Mutations in a minibinder against a mycobacterial DUF1508 protein

The target is a DUF1508 domain-containing protein from Mycobacteriaceae: MTTARSRDIAAPNGATCVDEWESFGASFRVFDGPEWRIKHVTDHGRCTKIEDIVVSVIGRQYVDGRAERKIIIDGAHTPVITSTEARKLGSALIAAADAADE

The starting design is a 92-residue minibinder: SSPLERFEARLASLLALLASYTAQVLETRQYFKDANAEEEELEKLAAEGSEEAKQQIAAILAELDRKAEDFFVLMYFKRKTQREIRELIASQ

Computed backbone of the complex, before any changes:
Amino acid sequence: MTTARSRDIAAPNGATCVDEWESFGASFRVFDGPEWRIKHVTDHGRCTKIEDIVVSVIGRQYVDGRAERKIIIDGAHTPVITSTEARKLGSALIAAADAADE
Amino acid sequence: SSPLERFEARLASLLALLASYTAQVLETRQYFKDANAEEEELEKLAAEGSEEAKQQIAAILAELDRKAEDFFVLMYFKRKTQREIRELIASQ
Repeated sequence: MTTARSRDIAAPNGATCVDEWESFGASFRVFDGPEWRIKHVTDHGRCTKIEDIVVSVIGRQYVDGRAERKIIIDGAHTPVITSTEARKLGSALIAAADAADE
Repeated sequence: SSPLERFEARLASLLALLASYTAQVLETRQYFKDANAEEEELEKLAAEGSEEAKQQIAAILAELDRKAEDFFVLMYFKRKTQREIRELIASQ
């Protein structure tokens, strides 16, 4: 029998922020992994707005220490990107997948 | 509109968004609490042999899993909104 105490469980590998355990018998806790930011500038004369595209690893950790990781893509409100931005995004997605598989 | 008015409008918008995400987090946590309590009661009936209770437990667990997936995304956007507020204030 293992009486897992939530305070004894190490943060998931690569976690940059770990939330409190959800109070349902310490079922899981949400955490952030690494993120990759692609600078994306929308410039319309006097109104310059930077809406970066962010690729981020997110996850949940269970009381036995196992973690599940997923990838969120945020900030793609403008569907038009340059070839340079596309290459950076592709590289970020590959890196995020590698980090999520750890 | 003036720079101050644009700042205040953006800040108010972000604060409203943060309040909305915070409310959704609280609602999701309440759902987890209620669903776990219901599952606990159904376990008693399942232990007595109820196949209906076993089926209801499976449905609750499936819905909890779906809610947990939504919770990932919700927590990400809540933290993002908090960061945007901090950055907006710092930029003034």

The site is a set of strands and their neighbouring loops. On the strands, target V30, I58 and I72 offer hydrophobic surface among charged residues, including D32, R60, K70 and D74. The target's loops add the acids D19 and E22 and the aromatic rings of F24 and F28. The binder's second helix makes most of the starting contacts, while its first helix meets loop residues.

Nothing here comes from a binding experiment; structures and outcomes are all predictions. Each mutant is built on the running best and compared with it, beginning with the starting design. Mutations are always in the binder.

Mutant 1. A68Q lengthens an alanine on the second helix that rests against target F28. The ranking is essentially unchanged. The glutamine keeps that contact and adds a hydrogen bond to target R60, which on its own brings no evident advantage. The starting design remains the running best.

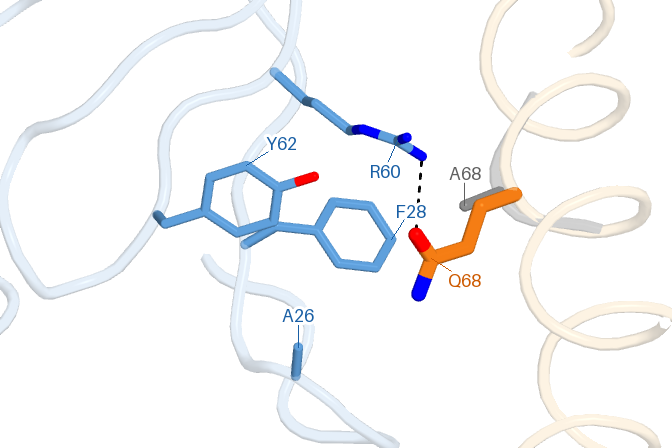
A68Q beside target F28 and R60, with the old side chain gray, the new one orange and target residues blue. Each close-up shows one of several predicted models, with close polar atoms joined by dashes; the text goes by what most predictions agree on, which may be fewer bonds.

Mutant 2. D65W, A68E and F77H alter second-helix residues that respectively pair with target R60, touch target F28 and lie against target I72. Predicted affinity holds level, and the set is not kept. Binder E68 now bridges to target R60, while W65 has no stable partner and H77 only grazes target D74. Binder E69 loses its bridge to target R60 and binder R83 gains one to target D32, so gains and losses may cancel.

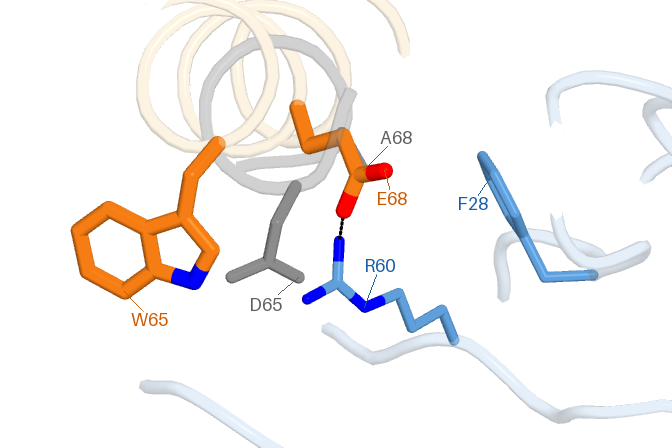
A68E and D65W with target F28 and R60.

Mutant 3. F71T, F72Y and K80N change the middle and later part of the second helix. F71 covers target E22, F28 and V30, F72 lies over target I58, G59, R60 and K70, and K80 pairs with target D74. This mutant ranks worse. It cannot be placed reliably on the target, so there are no new contacts to read. Lost hydrophobic packing and a lost charge pair are plausible causes, but no single mutation can be blamed.

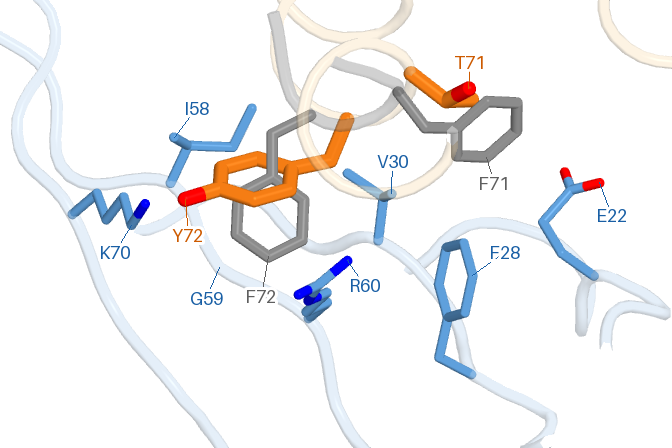
F72Y and F71T among target E22, F28, V30, I58, R60 and K70.

Mutant 4. K33Y replaces a first-helix lysine with no lasting target contact, and F71D puts an acid where a ring meets target E22, F28 and V30. The pair is expected neither to help nor to hurt, and is dropped. The binder shifts, with Y33 against target F24 and G25 and D71 forming a salt bridge to target R60. These contacts may make up for the missing ring.

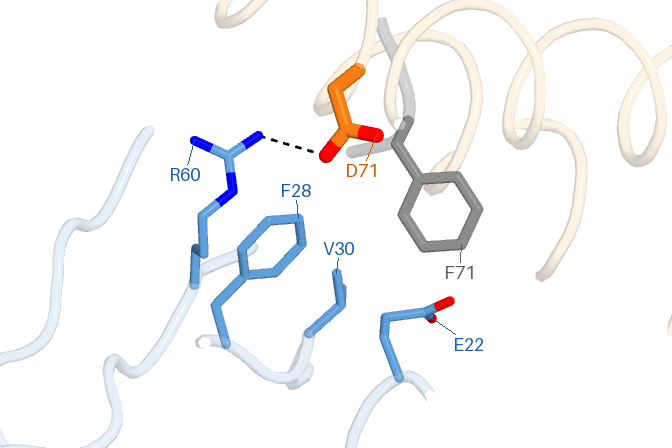
F71D with target E22, F28, V30 and R60.

Mutant 5. F32R, A68L and R79P span both helices. F32, on the first, touches target F24 and F28, A68 touches target F28, and R79 lies on target C17 while bridging to target D19 and D32. Predicted affinity decreases sharply, and no dependable binding arrangement emerges. Proline may disrupt the second helix as well as removing its salt bridges there, and arginine may suit the aromatic patch poorly, though the effects cannot be separated.

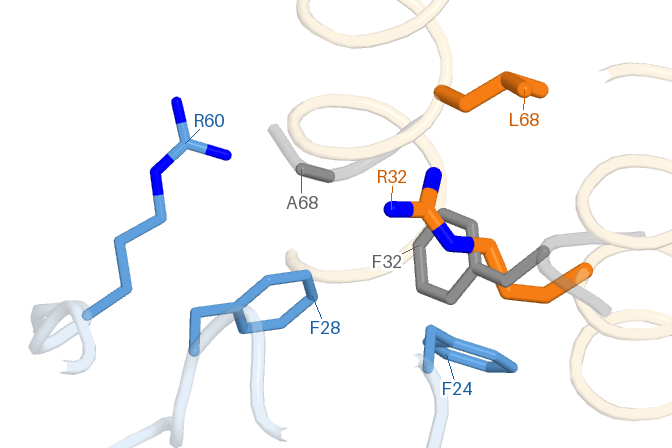
F32R and A68L laid onto the earlier design's pose, near target F24, F28 and R60.

Mutant 6. S1N and S20E change serines at the amino terminus and in the first helix, neither in steady contact with the target. The mutant ranks alongside the starting design, which stays in place. The new side chains find no partner either, which probably explains the indifference.

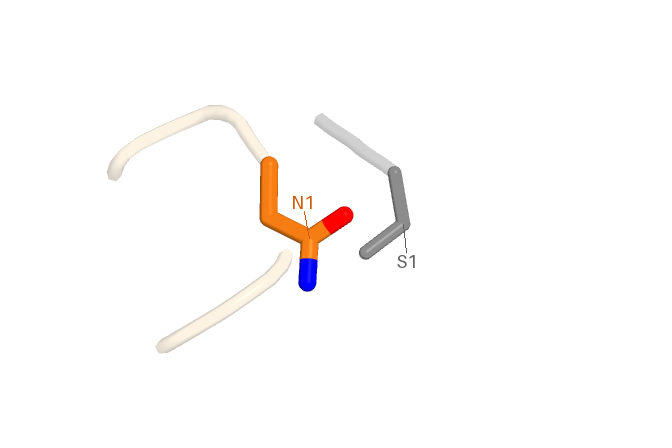
S1N, with no target residue near enough to draw.

Mutant 7. F32N replaces the ring that meets target F24 and F28, and E69P replaces a second-helix glutamate that pairs with target R60 and K70 but sits close to target E68. Together they are predicted to weaken binding. The binder's position becomes uncertain. As in mutant 5, loss of binder F32 coincides with a proline in a helix, so lost packing, a distorted backbone or both could be responsible.

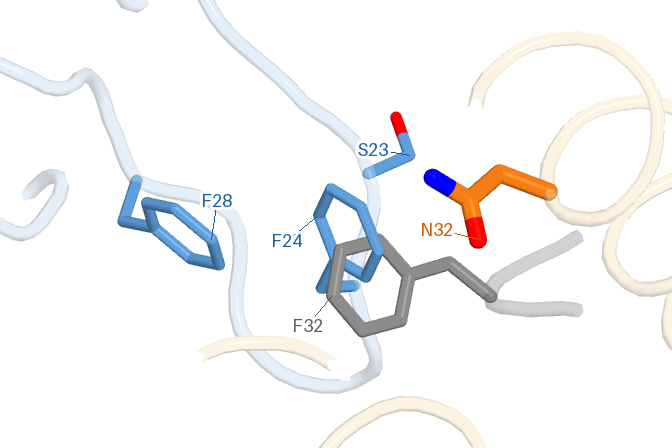
F32N beside target S23, F24 and F28.

Mutant 8. E39I on the first helix joins L64A and A68Q on the second. Of the old residues, only A68 has a steady contact, with target F28. The combination ranks better and becomes the running best. Binder I39, A64 and the unchanged A35 now gather around target F24, while Q68 lies against target F28 and R60 and hydrogen bonds to the latter. Since A68Q alone makes no difference, the gain seems to need at least one of the other mutations, probably through a closer hydrophobic fit around target F24.

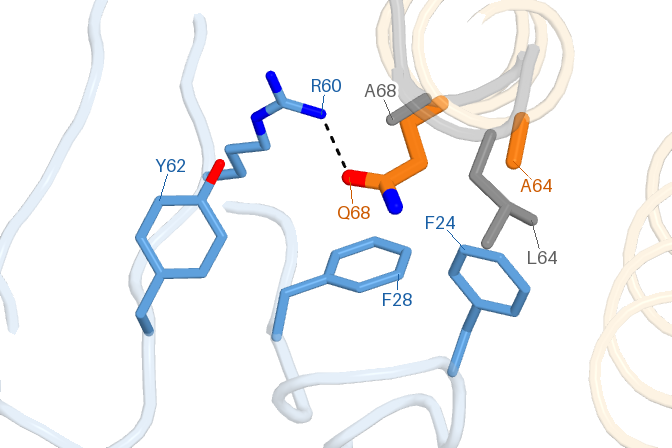
A68Q and L64A with target F24, F28, R60 and Y62.

Mutant 9. M75K puts a positive charge on the second helix, where methionine touches target D19 and V30. Predicted affinity hardly moves, and methionine stays. The lysine keeps both contacts and forms a salt bridge with target D19, but binder Y76 loses contact with target I58, and binder F77 with target I72. That lost packing may offset the charge pair.

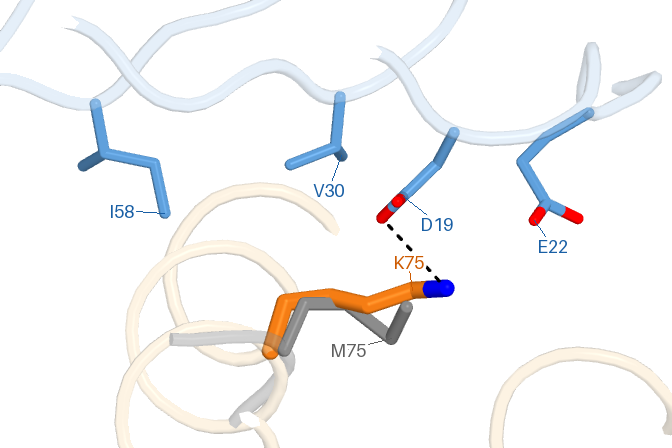
M75K near target D19, E22, V30 and I58.

Mutant 10. Y76K replaces a second-helix tyrosine that spreads over target S56, I58, I72 and D74 and hydrogen bonds to that aspartate. The mutation is expected to hurt. Lysine reaches target E35 for a salt bridge and still touches target I58, but gives up the other contacts, and binder M75 and K80 lose packing too. A flexible charged chain apparently cannot replace a broad ring with a well-placed hydroxyl.

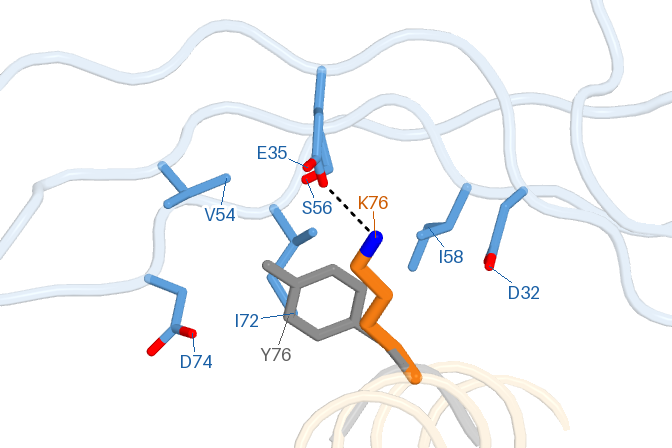
Y76K among target E35, S56, I58, I72 and D74.

Mutant 11. L61W and A64F enlarge two second-helix residues that touch target F24, while K80N removes the lysine paired with target D74. The result ranks worse than the running best. Binder W61 moves to target G25, F64 stays on target F24, and N80 only brushes target R37 and D74. Some packing on target V30 and I72 also goes. Both mutants carrying K80N have fallen back, which casts suspicion on the lost salt bridge, although crowding at the loop could contribute.

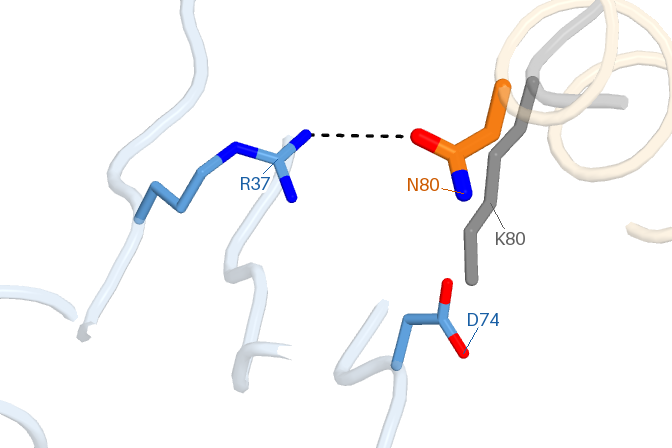
K80N with target R37 and D74.

Mutant 12. F71L trades the ring against target E22, F28 and V30 for a smaller, branched hydrophobic side chain. No appreciable change in binding is predicted, so the running best stands. Leucine reaches the same residues, suggesting that this position does not need an aromatic ring.

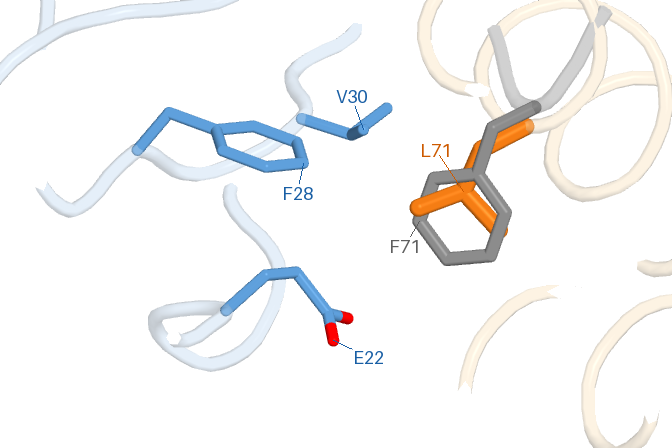
F71L beside target E22, F28 and V30.

Mutant 13. F71L now comes with M75R, changing the phenylalanine on target E22, F28 and V30 and the methionine on target D19 and V30. Predicted affinity increases, and both are carried forward. Binder R75 keeps the methionine's contacts and bridges to target D19 and D32, while L71 touches only target V30. Elsewhere, binder R29 gains a bridge to target E20 and binder D65 loses its bridge to target R60. Because F71L alone is neutral, the arginine or its pairing with leucine seems to matter in this setting, perhaps through these wider adjustments.

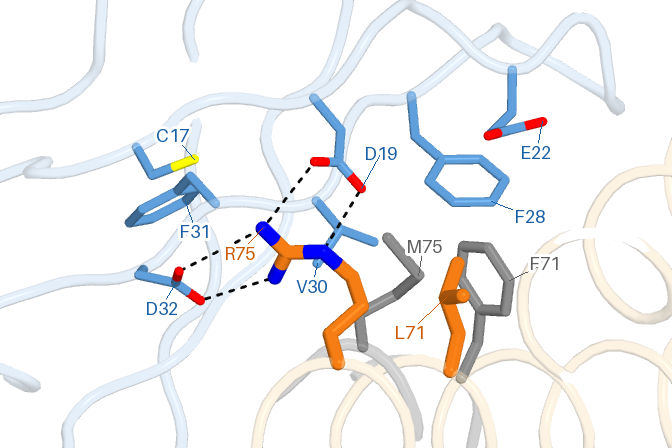
M75R and F71L with target D19, E22, F28, V30 and D32.

Mutant 14. E40I changes a first-helix glutamate with no steady partner, and F72M replaces the ring lying on target V30, I58, G59 and R60. The pair is predicted to strengthen binding and joins the running best. Binder M72 keeps those contacts and also reaches target K70, while binder D65 and E69 regain bridges to target R60 and the bridge to target E20 disappears. Flexible methionine may fit the strand surface more easily. Binder I40 stays off the target, but an indirect contribution cannot be excluded.

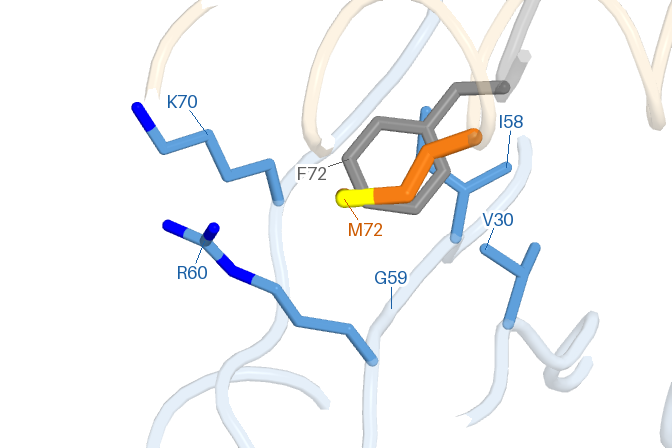
F72M over target V30, I58, G59, R60 and K70.

Mutant 15. N36Q lengthens a first-helix amide that touches target F24 and hydrogen bonds to the backbone of target G25. It ranks about level, and asparagine is retained. Glutamine makes the same contacts, so either length appears to serve.

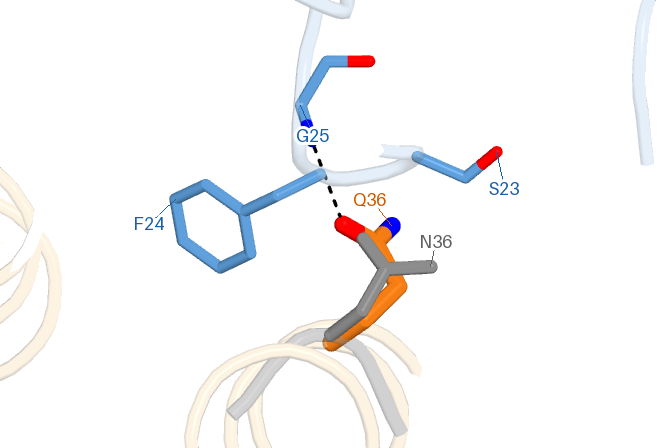
N36Q next to target S23, F24 and G25.

Mutant 16. R83I removes a positive charge, late in the second helix, that sits close to the like charge of target R37. Predicted affinity is much the same, and the mutation is not adopted. Isoleucine ends the apparent repulsion but makes no steady contact of its own. The two arginines probably cost little, perhaps because water screens them.

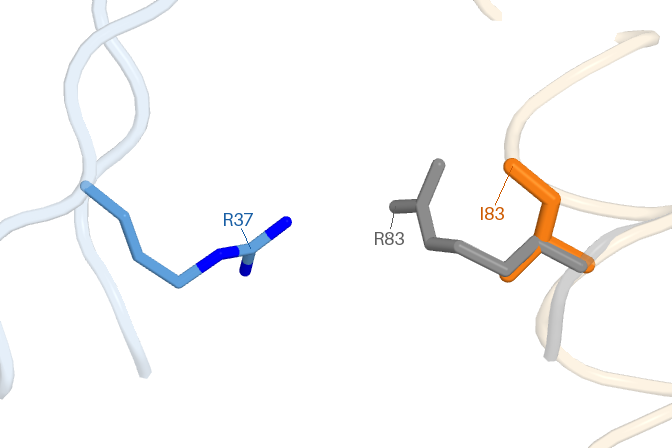
R83I with target R37.

Mutant 17. R75M restores methionine where the arginine now touches target D19 and V30 and bridges to that aspartate. This mutant ranks better and takes over as the running best. Methionine contacts only target V30, so the contacts alone do not explain the gain. Binder positions 40 and 72 have changed since arginine came in, and its bridge to target D32 is no longer seen. The remaining bridge may not repay the cost of drawing a charge out of water.

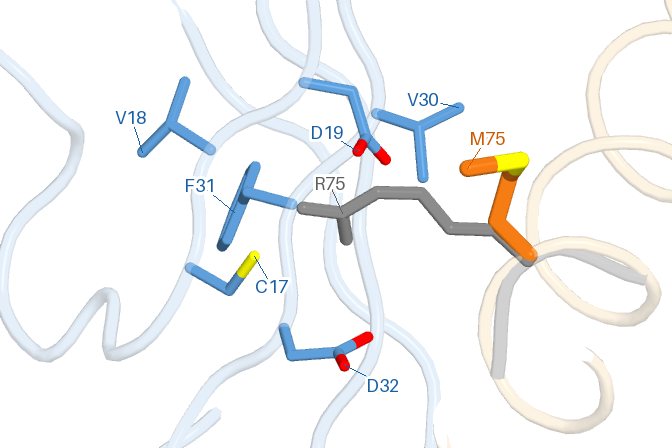
R75M near target C17, D19, V30 and D32.

Mutant 18. E69D shortens the second-helix acid that lies against target K70 and pairs with it. The ranking stays about even, and glutamate is kept. Aspartate bridges to both target R60 and K70, but binder D65 comes close to the like charge of target E68, which may cancel any benefit.

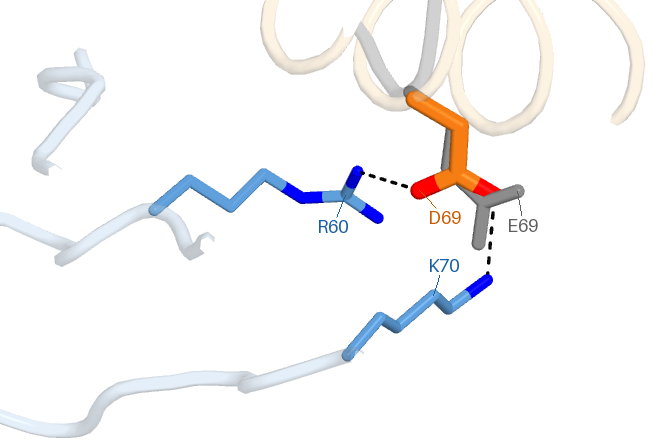
E69D with target R60 and K70.

The best design overall is mutant 17: SSPLERFEARLASLLALLASYTAQVLETRQYFKDANAEIIELEKLAAEGSEEAKQQIAAILAEADRKQEDLMVLMYFKRKTQREIRELIASQ

It carries E39I, E40I, L64A, A68Q, F71L and F72M. It ranks far better than the starting design, and its interface is predicted with confidence.

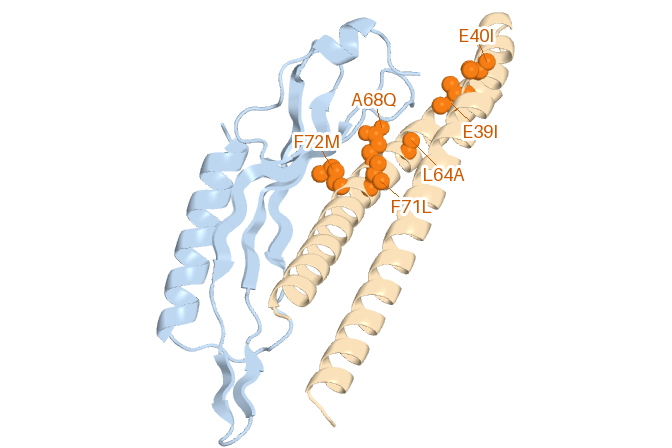
The final complex, with the target pale blue, the binder pale orange and side chains that differ from the start as orange spheres.

The predictions favor a binder that surrounds the target's aromatic loop residues while covering its strands. Target F24 is met by binder F32, N36, I39, L61 and A64, a mostly hydrophobic group with an amide that bonds to the loop backbone. Binder F32 and Q68 lie against target F28. Over the strands, the best design uses hydrophobic L71, M72 and M75. Position 71 is fairly tolerant, and the preference between methionine and arginine at 75 appears to depend on the surrounding sequence. Binder Y76, with its ring and its hydrogen bond to target D74, is favored over lysine in a direct comparison.

Around this packing, the favored design matches charges: binder R29 with target E22, binder D65 and E69 with target R60 and K70, binder R79 with target D19 and D32, and binder K80 with target D74. The predictions argue against proline in the second helix, polar replacements for binder F32 and loss of binder K80, although each is seen only alongside other mutations. An added salt bridge or hydrogen bond does not reliably raise predicted affinity, especially when existing packing is given up to make it.